Scientist: Our target is actinorhodin polyketide synthase from Streptomyces, possibly just one domain of it: MNEFSLDRLKQLLQECGEQDESVDIDLSGNIDDVAFDDLGIDSLALFNIFVMIEREYSVGLSYDVGIEAETPSQLVQVVGRAIAAAAHGKP

The starting binder is a nanobody: QVQLVESGGGSVQAGGSLRLSCAASGSTSNISVLGWFRQAPGKEREGVAALLRESGTPYYANSVKGRFTVSLDNAKNTVYLQMNSLKPEDTALYYCAAYDRYYDSSGRFVIEIYWGQGTQVTVSA

Backbone model:
Amino acid sequence: MNEFSLDRLKQLLQECGEQDESVDIDLSGNIDDVAFDDLGIDSLALFNIFVMIEREYSVGLSYDVGIEAETPSQLVQVVGRAIAAAAHGKP
Amino acid sequence: QVQLVESGGGSVQAGGSLRLSCAASGSTSNISVLGWFRQAPGKEREGVAALLRESGTPYYANSVKGRFTVSLDNAKNTVYLQMNSLKPEDTALYYCAAYDRYYDSSGRFVIEIYWGQGTQVTVSA
Repeated sequence: MNEFSLDRLKQLLQECGEQDESVDIDLSGNIDDVAFDDLGIDSLALFNIFVMIEREYSVGLSYDVGIEAETPSQLVQVVGRAIAAAAHGKP
Repeated sequence: QVQLVESGGGSVQAGGSLRLSCAASGSTSNISVLGWFRQAPGKEREGVAALLRESGTPYYANSVKGRFTVSLDNAKNTVYLQMNSLKPEDTALYYCAAYDRYYDSSGRFVIEIYWGQGTQVTVSA
């Protein structure tokens, strides 16, 4: 439950990119350092991903800090640090 | 405990403009995000725009980016959606949403989403 991975982010991105099947978000290959804008991932999709992460990990995120992440790798780092900082052993 | 009331919907010709309003009342102090969703007949409800209350940072779906602007009047607890260059595919029932995001007394992070009743937007070719 504590781990937020690039694979998990890709899964969430696929779930959020559902609206127009003719606009295929290409997550094949190495996207780790490709800017979200170049992947066709709009800012609303990123907002939805933040909400999904907050629910999954029971942790509040600063969405403004997440926006500074331009690539999937950067977002995983930012979110991963926020999750790790949250106290996970609480009853 | 949060009530949202949308207004400003109506019928307009393609290329026209409308401005939607959503007045929030009740226990609004923990509302951290205000957004707009829409649902066209036979389609799933989809996100249109969202706004962070604290910073004013907006988020947009690509389908409306450059045409729609979300904004907030904190004094009135009212979020707006300015819709320009409207297209027939923008025809939908538009809903306001408010995200109440907080840690409860047991330390659990909670997200509660409140919805308005919707306001109809119809764009004629």

With residues numbered sequentially along each chain, where is the site?

Colleague: All structures and binding effects here are computed, not measured. The site spans helices and adjoining loops. The binder's CDR1 and CDR2 meet a hydrophobic patch around target Phe47, with CDR2 also reaching Leu44, Tyr63, Asp64 and Ile67. CDR3 covers target Val51, Glu54, Arg55 and the loop from Ser58 to Leu61.

Scientist: Call the best design so far the reference. Would Asp100Pro in the binder be expected to raise or lower binding?

Colleague: Lower it sharply, most likely. Asp100, in CDR3, has no persistent target contact, yet the variant cannot be placed reliably on the target. The contacts don't explain this loss.

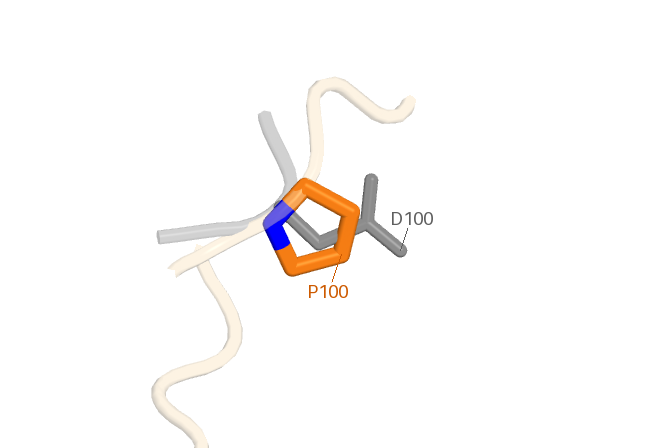
Binder replacement Asp100Pro is overlaid on the earlier pose, old side chain gray and new orange, with no target residue (blue in close-ups) near enough to draw. The close-ups each come from a single predicted structure, whose polar contacts are dashed; the text goes by what most predictions agree on, which may be fewer bonds.

Scientist: Would the Pro58Phe + Tyr103Gln variant hurt the binder's grip?

Colleague: Yes, predicted binding is much weaker. In the reference, binder Pro58 grazes target Ser43, and binder Tyr103 hydrogen-bonds to the backbone of target Gly60. The variant has no dependable binding position, and neither replacement can be blamed alone.

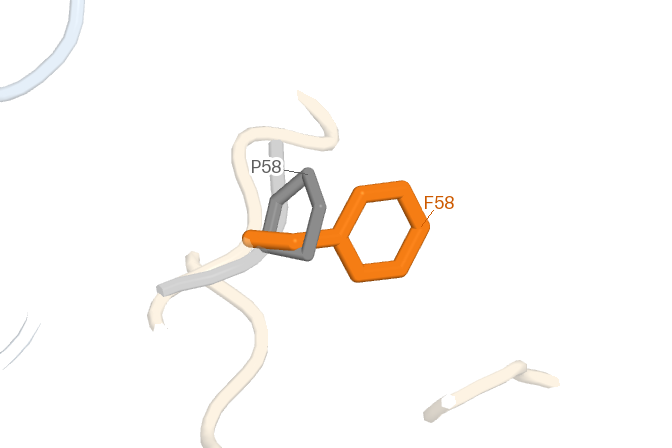
Pro58Phe is overlaid on the earlier pose, with no target residue near enough to draw.

Scientist: How does binding shift, if at all, with Val33Ala?

Colleague: It shifts far downward in the prediction. Val33, in CDR1, rests against target Phe47, whereas alanine yields no convincing complex. Removing two methyl groups probably leaves that aromatic ring poorly supported.

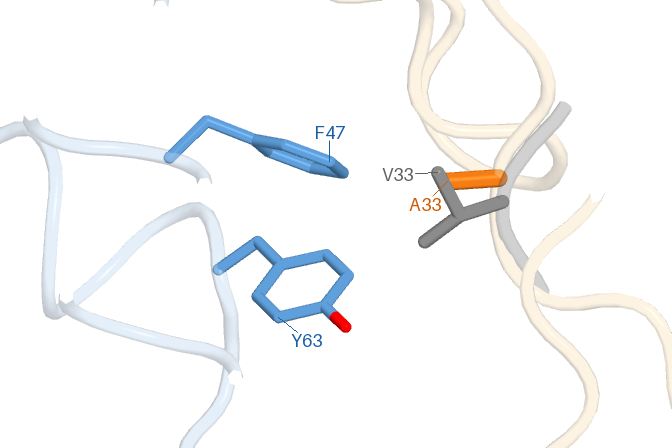
Val33Ala is shown with target Phe47 and Tyr63.

Scientist: Does Ile113Leu compromise binding relative to the reference?

Colleague: Yes, it is predicted to. Ile113, in CDR3, brushes target Arg55, while leucine keeps no lasting contact. The different branching may matter, though so faint a contact is a thin explanation.

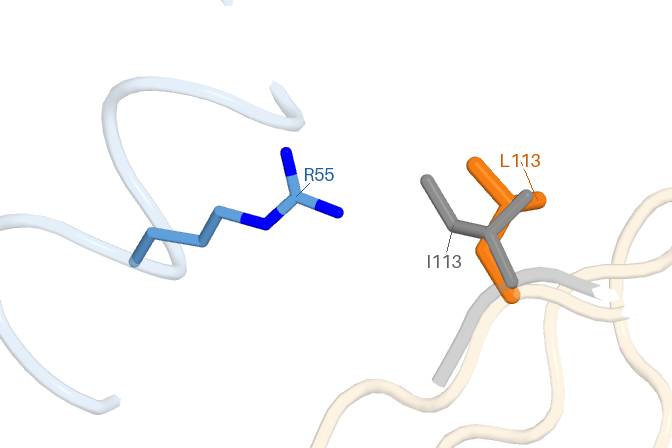
Ile113Leu is shown with target Arg55.

Scientist: Pick a word for binding with Ser55Gly + Arg101Gln: stronger or weaker?

Colleague: Weaker by far, as modelled. Binder Ser55 hydrogen-bonds to target Asp64. Binder Arg101 forms a salt bridge with the target's Glu54, hydrogen-bonds to its Leu61 backbone and lies against its Tyr63. The variant gives up both a hydroxyl and a positive charge and has no reliable placement, but the two effects can't be separated.

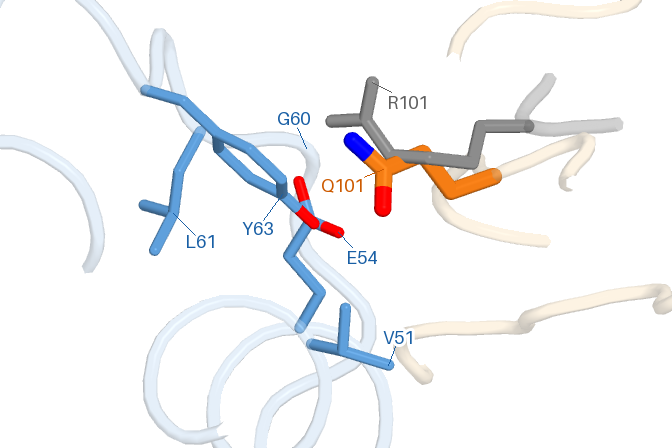
Arg101Gln is overlaid on the earlier pose beside target Glu54, Leu61 and Tyr63.

Scientist: Is Tyr103Phe better, worse or the same as the reference?

Colleague: Far worse, by prediction. Phenylalanine lacks the hydroxyl that bonds to the backbone of target Gly60. It makes no stable contact, and the binder shifts on the target. That bond may help position this particular design, which need not make it a general requirement.

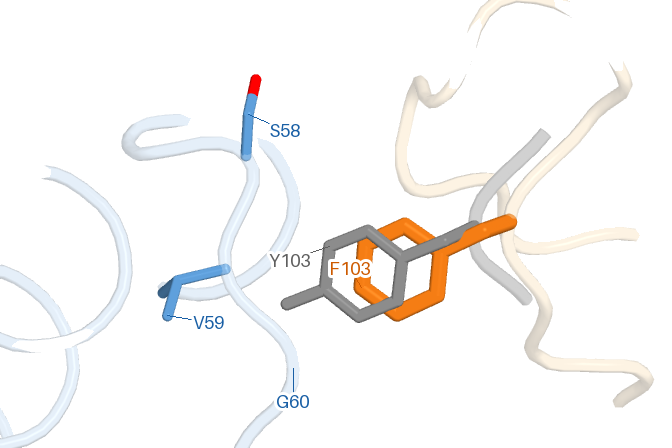
Tyr103Phe is shown with target Ser58, Val59 and Gly60.

Scientist: Would Arg101Tyr be expected to raise or lower binding?

Colleague: Lower it greatly, most likely. Arginine ties together target Glu54, Leu61 and Tyr63, and with tyrosine no credible complex emerges. A rigid, neutral ring presumably cannot stand in for a flexible, positive side chain beside that glutamate. The starting design remains the reference.

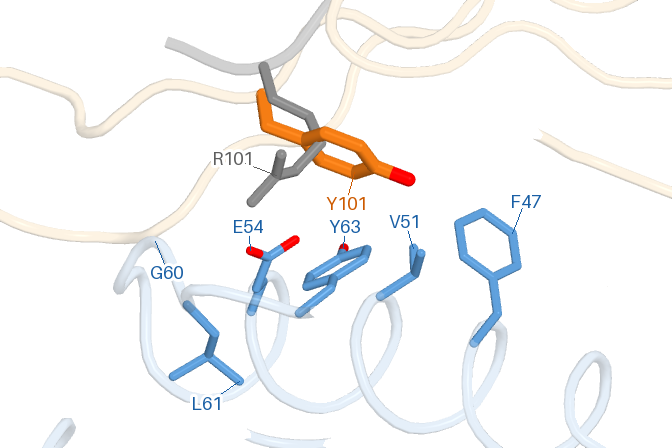
Arg101Tyr is overlaid on the earlier pose beside target Phe47, Glu54, Leu61 and Tyr63.

Scientist: Would Glu112Asp + Ile113Glu hurt the grip on the target?

Colleague: No, it is predicted to improve it. Where isoleucine only skims target Arg55, binder Glu113 lies against it and forms a salt bridge. The backbone of binder Phe109 also gains a hydrogen bond to target Ser58. Binder position 112 has no lasting contact either way, so the charge pairing is a plausible cause, though it isn't isolated. Both replacements enter the reference.

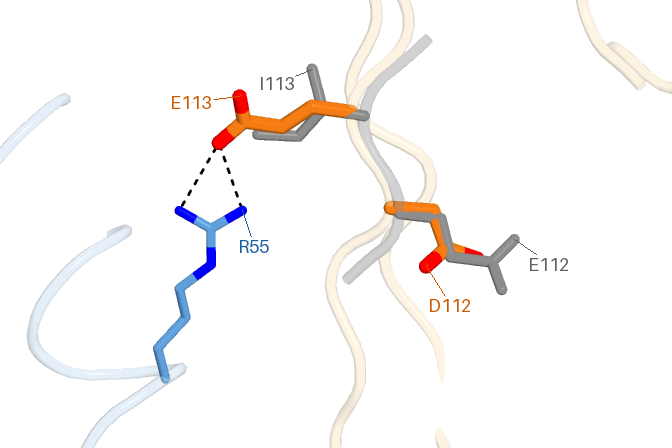
Glu112Asp + Ile113Glu is shown with target Arg55.

Scientist: Can you tell me how binding shifts, if at all, with Tyr59Phe?

Colleague: Computed binding shifts upward. Either ring at this CDR2 position nestles against target Ser43, Leu44, Phe47 and Ile67. The reference's tyrosine also hydrogen-bonds to the backbone of target Tyr63, but that bond may not repay the cost of taking a hydroxyl out of water into a largely hydrophobic patch. Phe59 is carried forward.

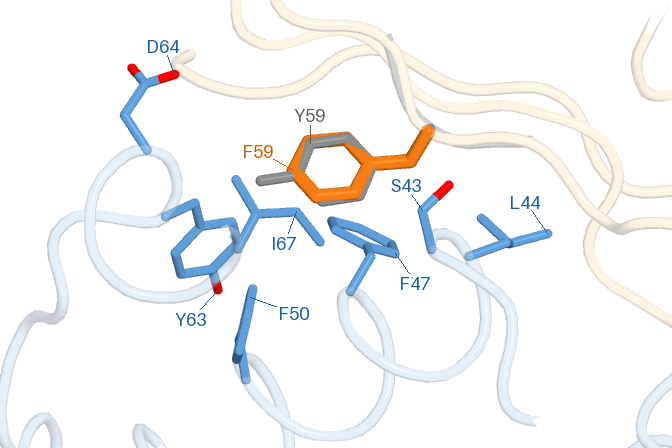
Tyr59Phe is shown with target Ser43, Leu44, Phe47, Tyr63 and Ile67.

Scientist: Does Asp100Pro compromise binding relative to this reference?

Colleague: No, it roughly matches it in the prediction, and isn't kept. Neither residue holds a target contact, although hydrogen bonds disappear from binder Arg101, Tyr103 and Phe109 to target Tyr63, Gly60 and Ser58, respectively. The same replacement severely harms the starting design, so the improved interface may be more tolerant.

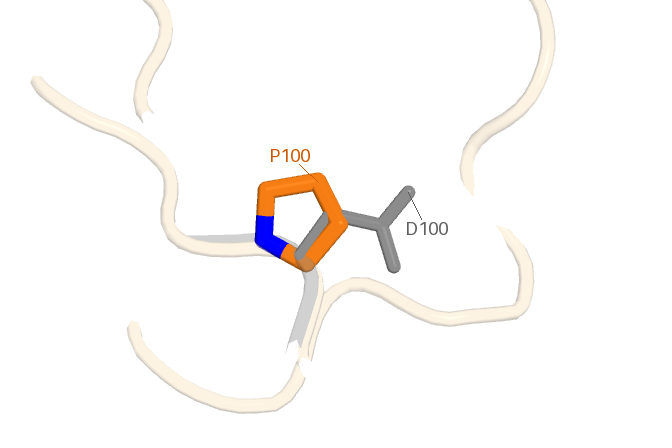
Asp100Pro is shown with no target residue near enough to draw.

Scientist: Which word fits binding with Arg108Tyr: stronger or weaker?

Colleague: Neither; it is modelled as about equal. Both side chains at this CDR3 position only graze target Ser58, suggesting that neither the charge nor the ring contributes much. Arg108 stays.

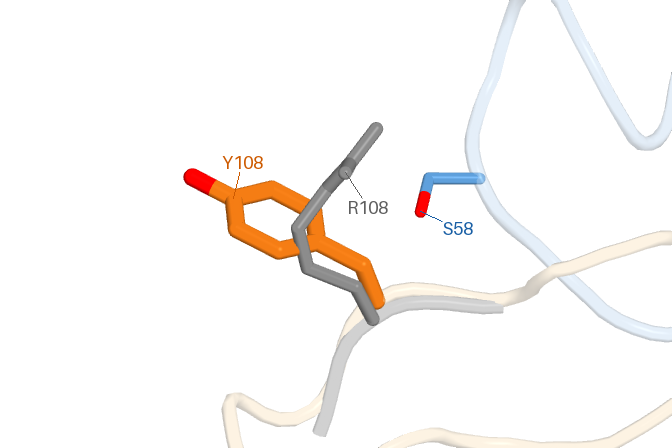
Arg108Tyr is shown with target Ser58.

Scientist: Is Phe59Tyr + Gly107Ser better, worse or the same as the reference?

Colleague: Much worse, as computed. Binder Tyr59 regains its bond to the backbone of target Tyr63, while binder Arg101 loses its hydrogen bond to that residue. In CDR3, Gly107 has a backbone hydrogen bond to target Lys90 that serine doesn't retain. Undoing the favorable Tyr59Phe probably contributes, but the serine's share is unknown. Neither is kept.

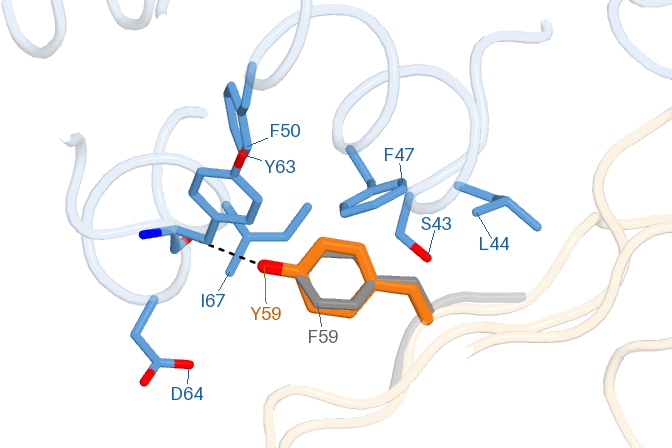
Phe59Tyr is shown with target Ser43, Leu44, Phe47, Tyr63 and Ile67.

Scientist: Would Glu54Asp, in the binder's CDR2, be expected to raise or lower binding?

Colleague: Neither; it would likely leave binding about unchanged. Neither acid engages the target consistently, so shortening the side chain seems to matter little. The reference stands.

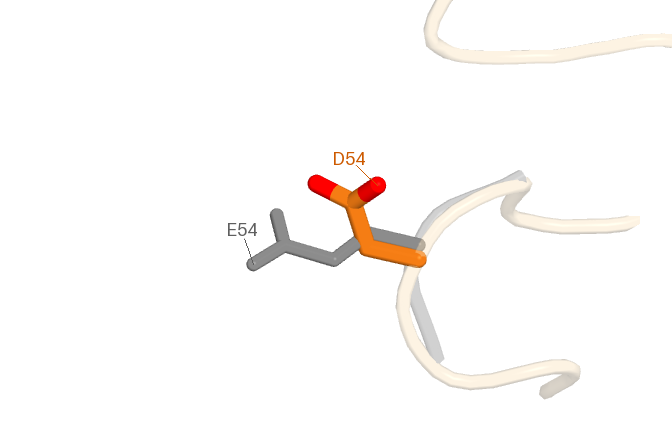
Binder Glu54Asp is shown with no target residue near enough to draw.

Scientist: Would Asp100Pro + Ile111Leu hurt the binder's grip?

Colleague: No, binding is expected to hold steady. Leucine at CDR3 position 111 covers target Val51, Glu54 and Arg55 as isoleucine does, and proline again has no stable contact. Binder Arg101 and Phe109 lose their hydrogen bonds to target Tyr63 and Ser58, and binder Glu113 fits less closely against target Arg55, apparently at little net cost. The reference is unchanged.

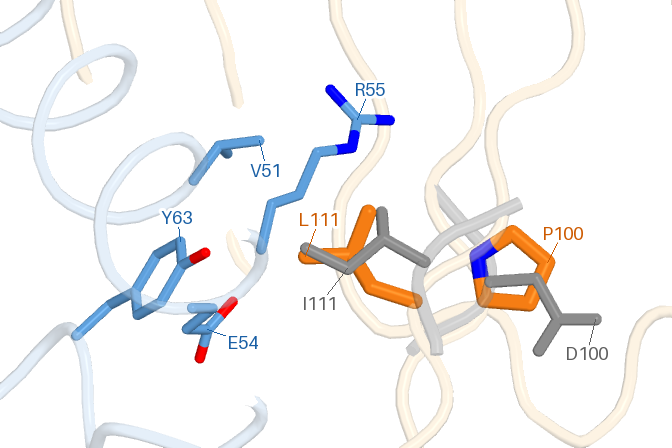
Asp100Pro + Ile111Leu is shown with target Val51, Glu54, Arg55 and Tyr63.

Scientist: How does binding shift, if at all, with Val33Met?

Colleague: It doesn't shift appreciably in the prediction. Methionine meets target Phe47 and Tyr63, as valine now does. Binder Phe59 gains contact with that tyrosine while binder Arg101 loses it, and binder Tyr99 parts from target Val51. Taken with the alanine result, this suggests the position needs enough hydrophobic bulk but gains nothing from more. Val33 stays.

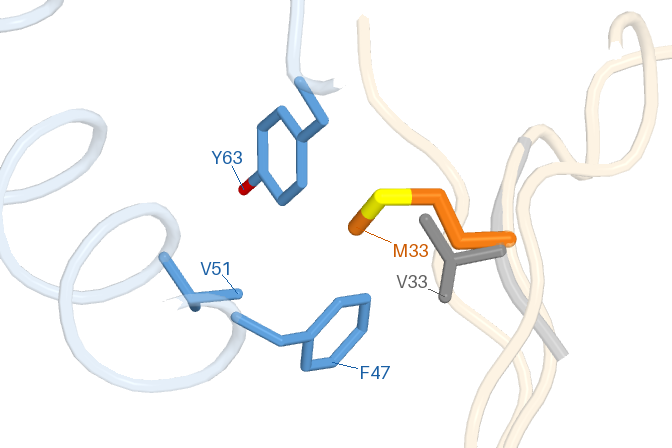
Val33Met is shown with target Phe47, Val51 and Tyr63.

Scientist: Does Tyr103Trp compromise binding?

Colleague: No, it is predicted to roughly match the reference, which keeps tyrosine. Tyrosine bonds to the backbone of target Gly60 and leans on target Pro91, whereas tryptophan only brushes those residues and target Ser58 and Val59. The bond thus seems dispensable here, perhaps because the larger ring or the improved interface compensates.

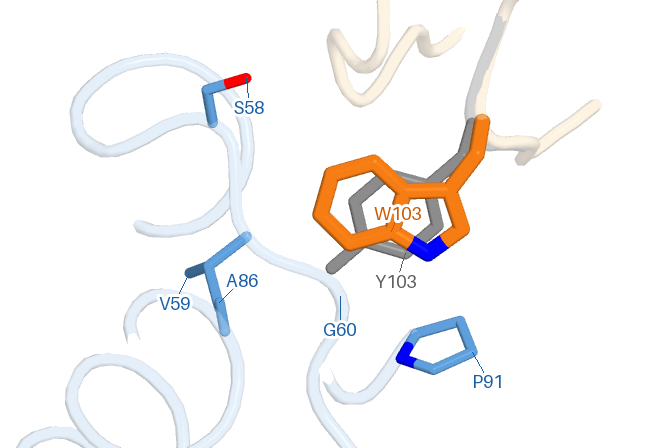
Tyr103Trp is shown with target Ser58, Val59, Gly60 and Pro91.

Scientist: Pick a word for binding with Gly107Leu: stronger or weaker?

Colleague: Neither; computed binding is about equal, so glycine stays. Leucine loses the backbone hydrogen bond to target Lys90 and adds no lasting contact. Losing that bond is therefore unlikely, by itself, to explain the Phe59Tyr + Gly107Ser result.

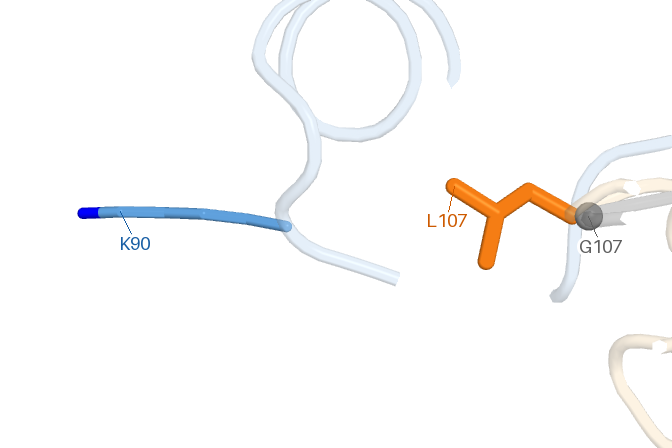
Gly107Leu is shown with target Lys90.

Scientist: Is Tyr103Ala + Phe109Gly better, worse or the same as the reference?

Colleague: Worse, by prediction, and it isn't kept. Alanine gives up the contacts with target Gly60 and Pro91. Glycine keeps a backbone bond to target Ser58 but lacks the ring that covers target Glu54 and Ser58 through Gly60. Binder Arg108 settles against target Ser58, while target Tyr63 loses its contact with binder Val33 and its hydrogen bond with binder Arg101. Removing both rings probably leaves the target loop poorly covered, though their shares are unresolved.

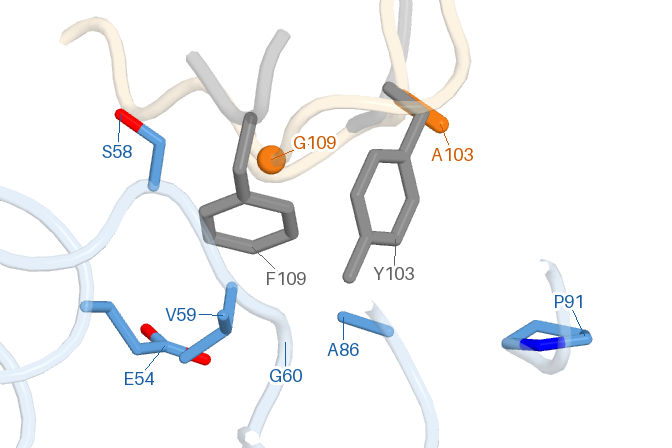
Tyr103Ala + Phe109Gly is shown with target Glu54, Ser58, Val59, Gly60 and Pro91.

Scientist: Which design is best overall?

Colleague: The one carrying Tyr59Phe + Glu112Asp + Ile113Glu. It is predicted to bind far better than the start, with a confidently modelled interface. Its sequence is: QVQLVESGGGSVQAGGSLRLSCAASGSTSNISVLGWFRQAPGKEREGVAALLRESGTPFYANSVKGRFTVSLDNAKNTVYLQMNSLKPEDTALYYCAAYDRYYDSSGRFVIDEYWGQGTQVTVSA

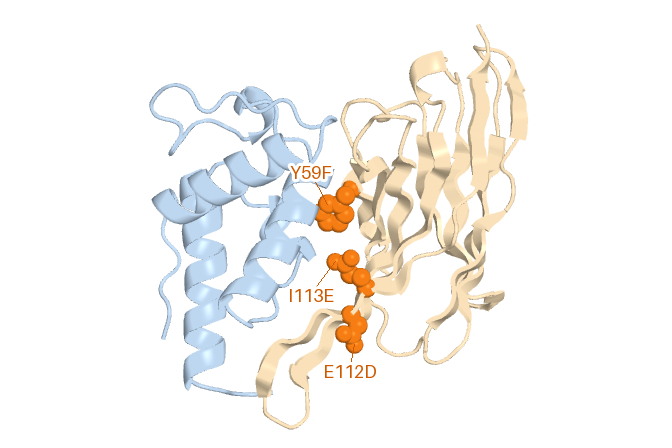
The whole complex shows the target in pale blue and the binder in pale orange, with the Tyr59Phe + Glu112Asp + Ile113Glu side chains as orange spheres.

Scientist: So what does this target want from a binder?

Colleague: The predictions favor a hydrophobic center edged with complementary charges. Around target Phe47, they prefer phenylalanine to tyrosine at binder position 59 and accept valine or methionine at 33. Along the helix, they favor binder Arg101 opposite target Glu54, isoleucine or leucine at binder position 111, and binder Glu113 opposite target Arg55, a gain seen only together with binder Asp112.

Aromatic side chains at binder positions 103 and 109 suit the target loop around Gly60. Binder Ser55 and Thr57 offer hydroxyls to target Asp64, and the backbone of binder Tyr60 and Asn62 bonds to target Asp42 through Leu44, although no variant isolates those contributions.

In the binder, the predictions argue against shrinking position 33 to alanine, giving up Arg101, restoring the hydroxyl at 59, or stripping the rings from 103 and 109 together. Leu113, Phe103 and Pro100 also fare poorly in the starting design. Pro100 is tolerated later, so each replacement needs judging in the design that will carry it.